# Side-chain substitutions in a minibinder designed against CcdB

The target was the toxin CcdB from Sphingomonadales: MAQFDVFRLDADTMVVDVQSDFHEGLRSRLTVPVQEVDVAGHRAKTRLNPIVVMNGQNFVVMTEWAASVPDGLLRQPVGSLADHRDVIIGAFDMLLTGF

The starting design was an 81-residue minibinder: SLREAIRRVREEIRERFRREFGGEFEEEFEDFLREFDERMEEFLRENEGEDEERLAVRIHFRAVRMYNRFVKRLEEERARQ

Co-folded model of the target and the binder:
Amino acid sequence: MAQFDVFRLDADTMVVDVQSDFHEGLRSRLTVPVQEVDVAGHRAKTRLNPIVVMNGQNFVVMTEWAASVPDGLLRQPVGSLADHRDVIIGAFDMLLTGF
Amino acid sequence: SLREAIRRVREEIRERFRREFGGEFEEEFEDFLREFDERMEEFLRENEGEDEERLAVRIHFRAVRMYNRFVKRLEEERARQ
């Protein structure tokens, strides 16, 4: 399990693990839903809800819906958004500070 | 409990809806909540016996997806007006 791994929790539900690997010993991980552009509407393209690419598909990071998930539920990642680290961290900067 | 998990995300959705739409689309939101409640009852029935902690997590993200689809529909309606 690594930061920015993506997990499928349900047929239509994926989350990205945004918790630093430094905090690997906690029993839970902070996650953010990633949703198809068709679901996200015009919220996409904002700094808070950036568009990312995984496995050749576009998704929107729904940062404001972040939630803690027990680490035992995060098994067998379906992909990674590590290539989008800076934009995802920037979305959290926007959520936390308004910048 | 699972019903508490549903109630919690339902209230969060209501608060976010009111903040985002400021009293617009009240009838549409009440229709959404009826569908939301029906879908959650079905979800609980279909997943009887699954670990409760896992179901609570799935409830949260399922609710979020339902709400985001609803908001997208409202945004499309507003754009046509």

The site comprised target strands bearing L9, D10, V15, P33, Q35, E36 and V69, loops bearing D12, E64 and W65, and helical segments bearing V39, R43 and L73. The binder's third helix lay across it, while the first helix reached target E64 and W65. All structures and binding effects described here were computed, and none was measured. Each mutant was compared with the parent sequence, the best design up to that point. Substituted positions always belong to the binder.

## R to E at position 65 and N to K at position 68

Binder R65 formed salt bridges with target D12 and E36, and N68 hydrogen-bonded to target Q35 and R43. The double mutant ranked far lower. E65 hydrogen-bonded to target Q35 but made no salt bridge, and K68 lay near the positive target R43. Either charge mismatch could have contributed.

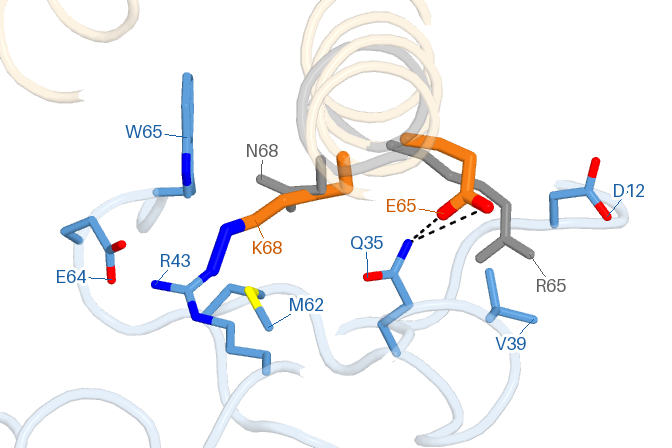
Positions 65 (R to E) and 68 (N to K) near target D12, Q35 and R43, with old side chains gray, new ones orange and target residues blue. In every panel, a dashed line is a polar contact in that particular model; only those that persist from model to model count as bonds in the text.

## V to W at position 64

Binder V64 rested against target W65. Tryptophan here was predicted to be strongly deleterious. It still touched that residue, but binder E12 and R16 no longer did, suggesting that its bulk displaced the first helix.

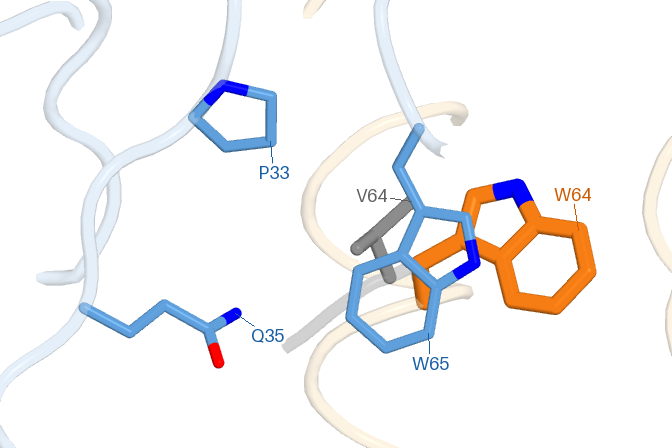
V to W at position 64, with target P33, Q35 and W65.

## R to E at position 54 and F to M at position 61

Binder R54 contacted target L73, while F61 covered target L9, T13, V15, P33, A67 and V69. This mutant ranked higher and became the parent sequence. E54 retained its predecessor's contact, and M61 settled on target T13, V15 and P33. Binder H60 gained a hydrogen bond to the target W65 backbone, and R16 a salt bridge to target E64. Flexible methionine may have seated the helix better, but neither substitution was tested alone.

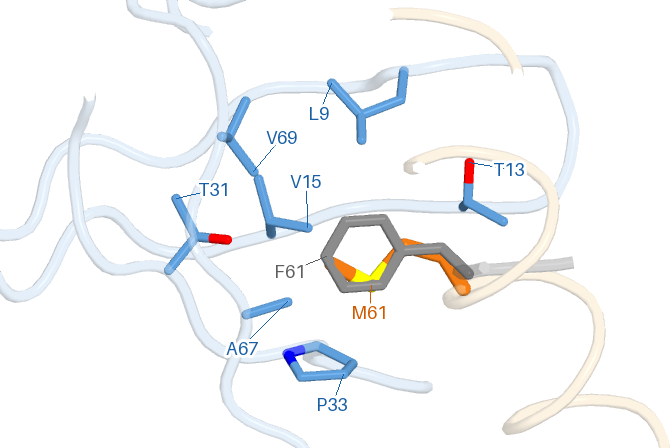
F to M at position 61, with target T13, V15, P33 and neighbours.

## E to F at position 53 and H to V at position 60

Binder E53 touched target P70, and H60 both contacted target W65 and hydrogen-bonded to its backbone. Together, the substitutions were predicted to be strongly deleterious. Both new residues touched the same partners, but valine's side chain cannot hydrogen-bond. That loss was a plausible cause, although F53 may have shared responsibility.

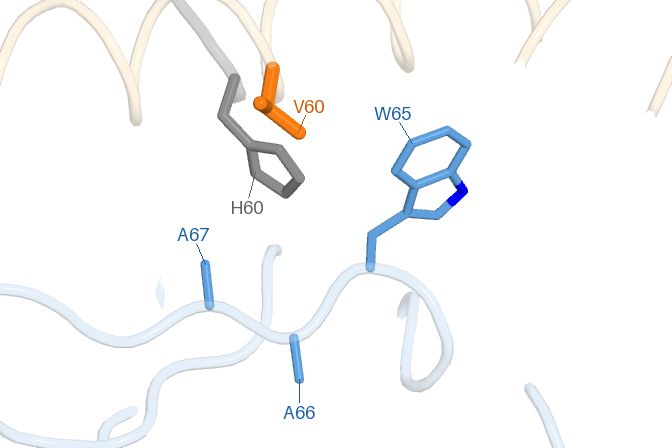
H to V at position 60, with target W65, A66 and A67.

## R to E at position 18

Binder R18, in the first helix, had no persistent contact with the target. Reversing its charge was predicted to be neutral, and the parent sequence was kept. Glutamate likewise found no partner, which probably explained the tolerance.

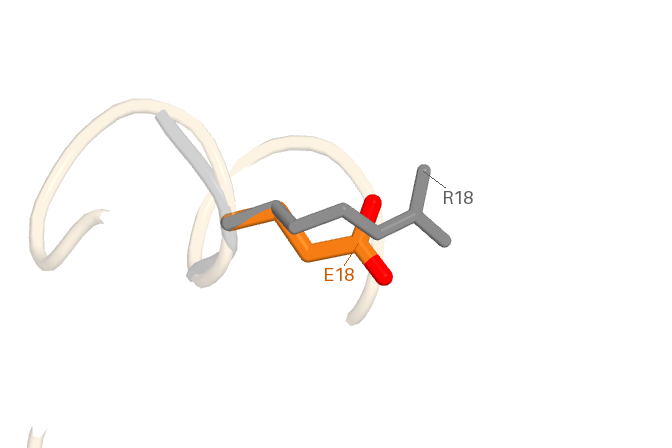
R to E at position 18, with no target residue near enough to be drawn.

## H to I at position 60

Binder H60, hydrogen-bonded to the target W65 backbone, was now replaced alone. The mutant ranked far below the parent sequence. Isoleucine only grazed target W65, and the hydrogen bond was gone. With the valine result, this suggested that a branched hydrocarbon could not replace histidine's polar ring.

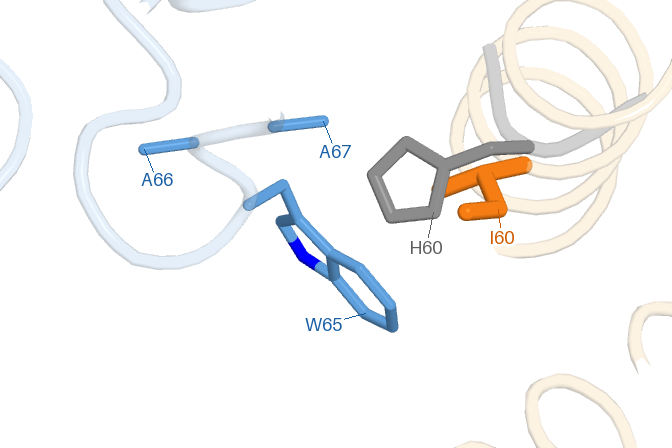
H to I at position 60, beside target W65, A66 and A67.

## V to M at position 64

Methionine replaced the binder valine that lay against target W65. The predicted effect was strongly deleterious. The complex could not be modelled with confidence, so contacts offered no explanation, though methionine, like tryptophan, may have needed too much room.

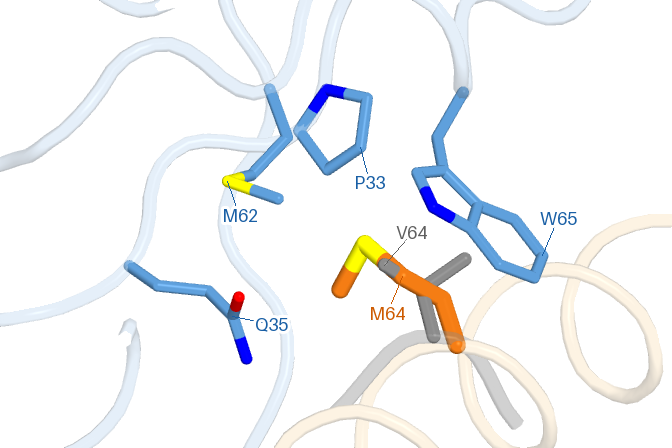
V to M at position 64, with target P33, Q35, M62 and W65.

## R to G at position 65 and N to A at position 68

Binder R65 engaged target D12, E36 and V39, while N68 hydrogen-bonded to target Q35, H42 and R43. Shortening both produced a mutant that ranked far lower. G65 scarcely reached target Q35, and A68 touched target M62 instead. Losing the polar network probably mattered, and glycine can also destabilize a helix, but the substitutions' effects could not be separated.

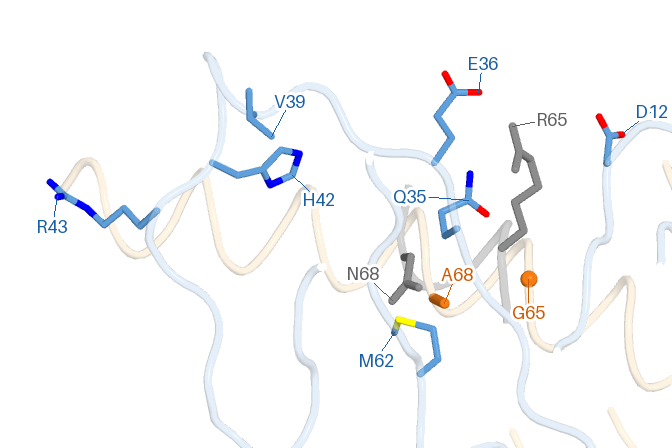
R to G at position 65 and N to A at position 68, with target D12, Q35, E36 and R43.

## E to R at position 12

Binder E12 leaned on target W65. Arginine was predicted to be beneficial and was carried forward. It preserved that contact and added a hydrogen bond to the target E64 backbone, although binder R16 and H60 no longer packed against target W65. A long, positive hydrogen-bond donor presumably suited this acidic loop better than glutamate.

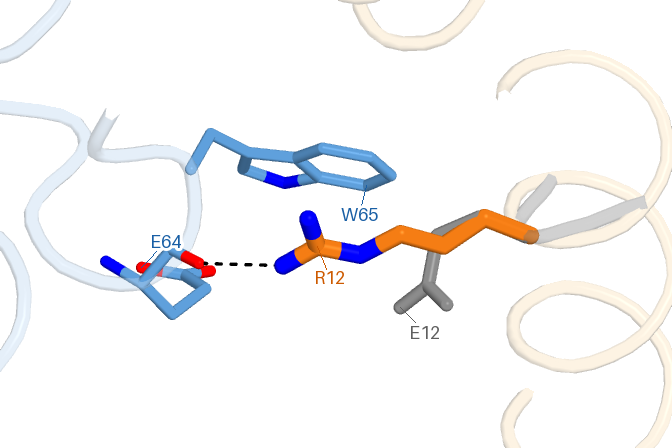
E to R at position 12, with target E64 and W65.

## R to F at position 65

In the new parent sequence, binder R65 touched target D12 and V39 and paired with target E36. The phenylalanine mutant ranked far lower. Its ring lay against target D12, T13 and Q35, but the salt bridge disappeared, as did those from binder E20 to target R43 and binder R62 to target D10. Nonpolar contact apparently could not compensate for the missing charge.

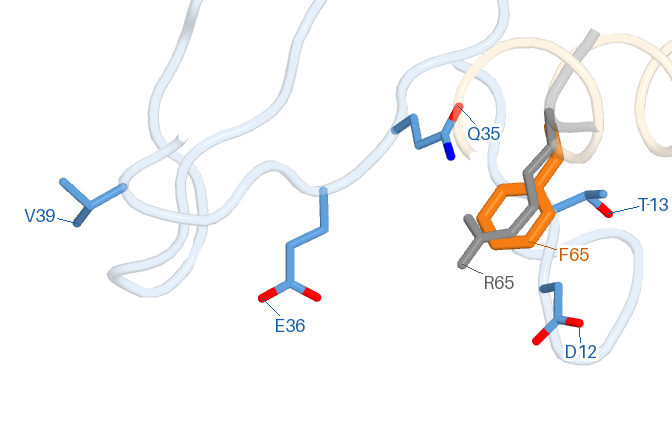
R to F at position 65, with target D12, T13, Q35, E36 and V39.

## V to F at position 64

Phenylalanine was placed where binder V64 met target W65. This substitution was predicted to be strongly deleterious, and no reliable arrangement of the complex emerged. Tryptophan, methionine and phenylalanine all exceed valine in size, so limited space was the simplest inference.

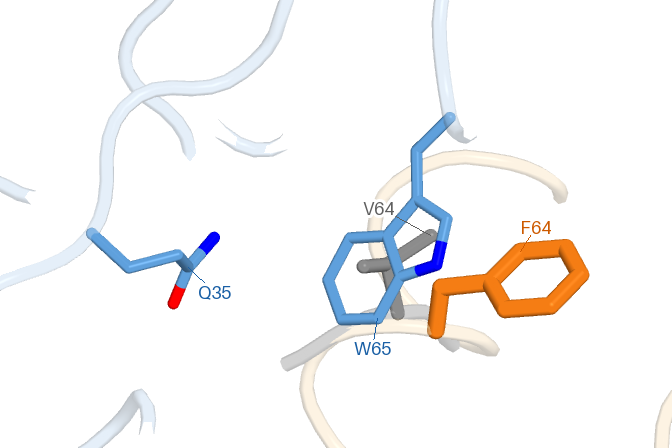
V to F at position 64, beside target Q35 and W65.

## Y to F at position 67

Binder Y67 only brushed target R43. Removing its hydroxyl left the ranking essentially unchanged, and the substitution was not retained. Phenylalanine made marginal contact with target R43 and W65, suggesting that the hydroxyl had contributed little.

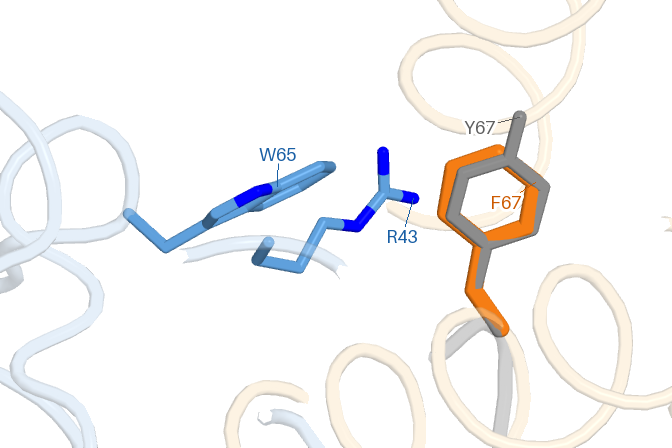
Y to F at position 67, with target R43 and W65.

## E to R at position 53

Binder E53 lay against target P70. The arginine mutant ranked about level with the parent sequence, which stayed in place. R53 kept the contact, probably because either side chain could offer a hydrocarbon stem to proline, whatever its charge.

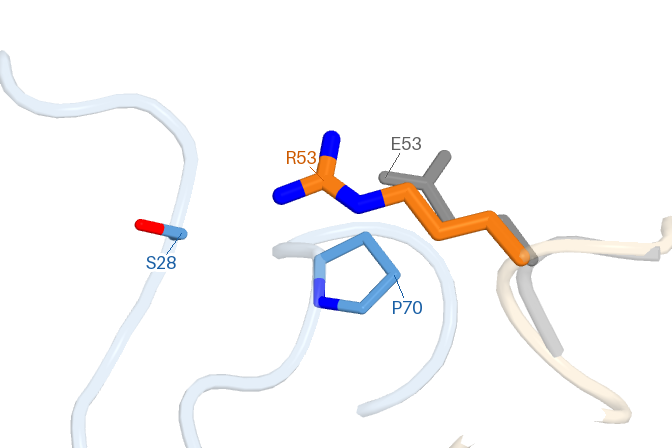
E to R at position 53, with target S28 and P70.

## R to Y at position 16

Binder R16 formed a salt bridge with target E64 while lying near the like-charged target R43. Tyrosine ranked lower. It contacted target W65 and removed the possible repulsion, but the lost salt bridge seemed to outweigh both.

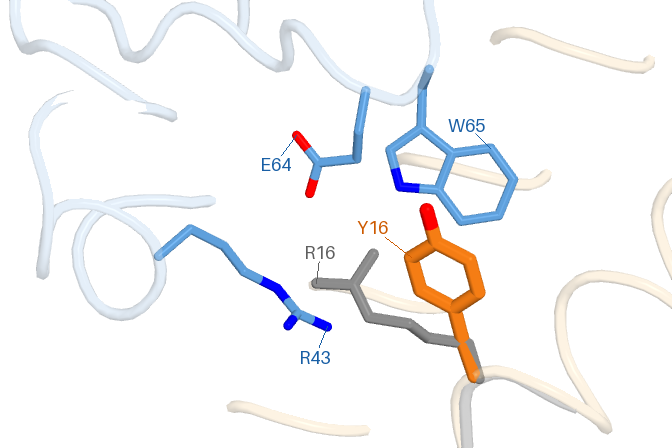
R to Y at position 16, with target R43, E64 and W65.

## R to K at position 58

Binder R58 was salt-bridged to target D10. Lysine was predicted to be neutral and was not adopted. It gave up the bridge and rested on target L9, so either the bridge was dispensable or the new contact offset its loss.

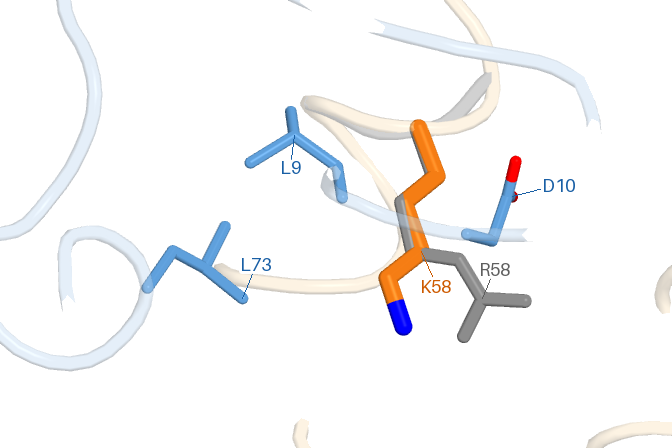
R to K at position 58, with target L9, D10 and L73.

## V to A at position 57

Binder V57 contacted target V69 and L73. The alanine mutant ranked higher and became the parent sequence. A57 touched only target V69, but binder E54 gained contact with target P70, R58 with target L73, and R65 regained its salt bridge to target D12. The smaller, helix-favoring residue may have let its neighbours approach more closely.

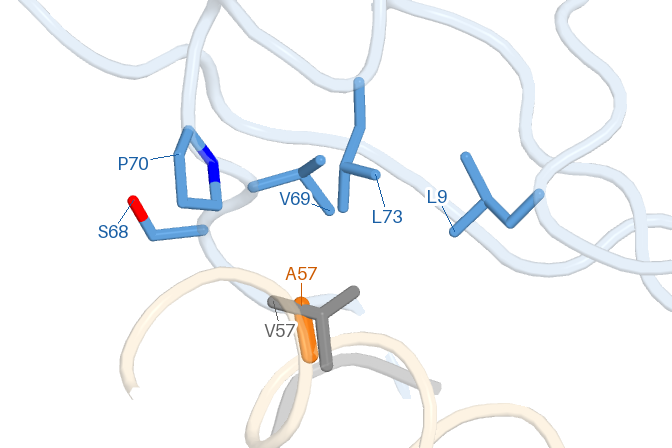
V to A at position 57, with target V69, P70, L73 and neighbours.

## R to S at position 65

Binder R65 now paired with target D12 and E36, touched target V39 and hydrogen-bonded to the target D12 backbone. Serine was predicted to be strongly deleterious. It preserved that hydrogen bond but neither salt bridge. Like every other replacement here, it lacked positive charge, which appeared central to arginine's role.

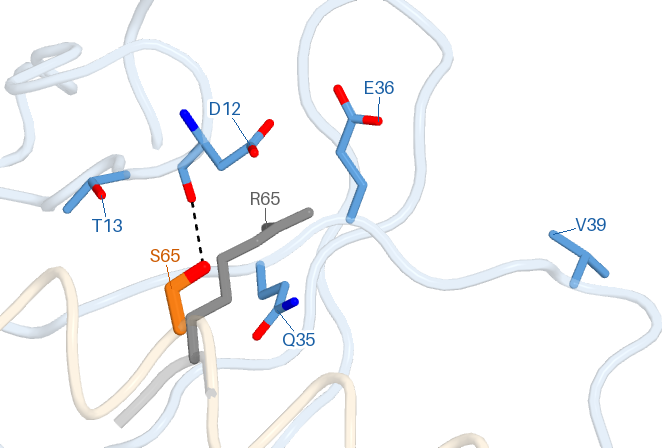
R to S at position 65, with target D12, T13, Q35, E36 and V39.

## The final design

The best design combined E to R at position 12, R to E at position 54, V to A at position 57 and F to M at position 61. It ranked far higher than the starting design, and its interface was predicted with confidence.

Its sequence was: SLREAIRRVRERIRERFRREFGGEFEEEFEDFLREFDERMEEFLRENEGEDEEELAARIHMRAVRMYNRFVKRLEEERARQ

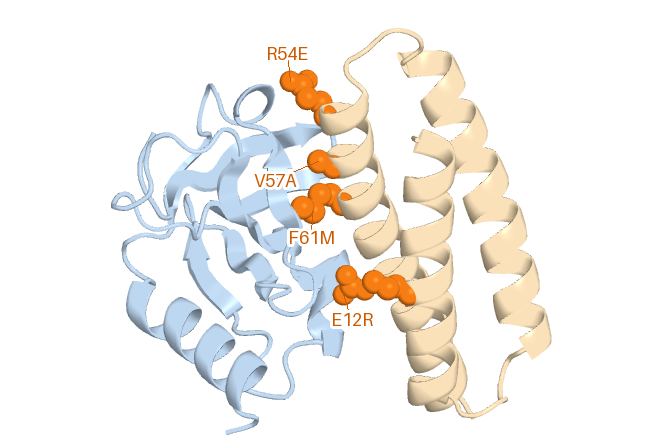
The final complex, with the target pale blue, the binder pale orange and side chains that differ from the start shown as orange spheres.

## What the predictions favored against CcdB

The predictions favored a third helix anchored by arginine at position 65, facing target D12 and E36, histidine at 60, bonded to the target W65 backbone, and compact valine at 64. Asparagine at 68 bonded to target Q35 and R43, although it was never varied alone. Alanine was preferred to valine at 57, against target V69, and methionine at 61 with glutamate at 54 was favored as a pair. On the first helix, arginines at 12 and 16 suited the target E64 loop. Positions 18, 53, 58 and 67 tolerated the single substitutions tried.

The changes to avoid, by these predictions, were removing the positive charge at 65 or 16, enlarging the side chain at 64, and placing a branched hydrocarbon at 60.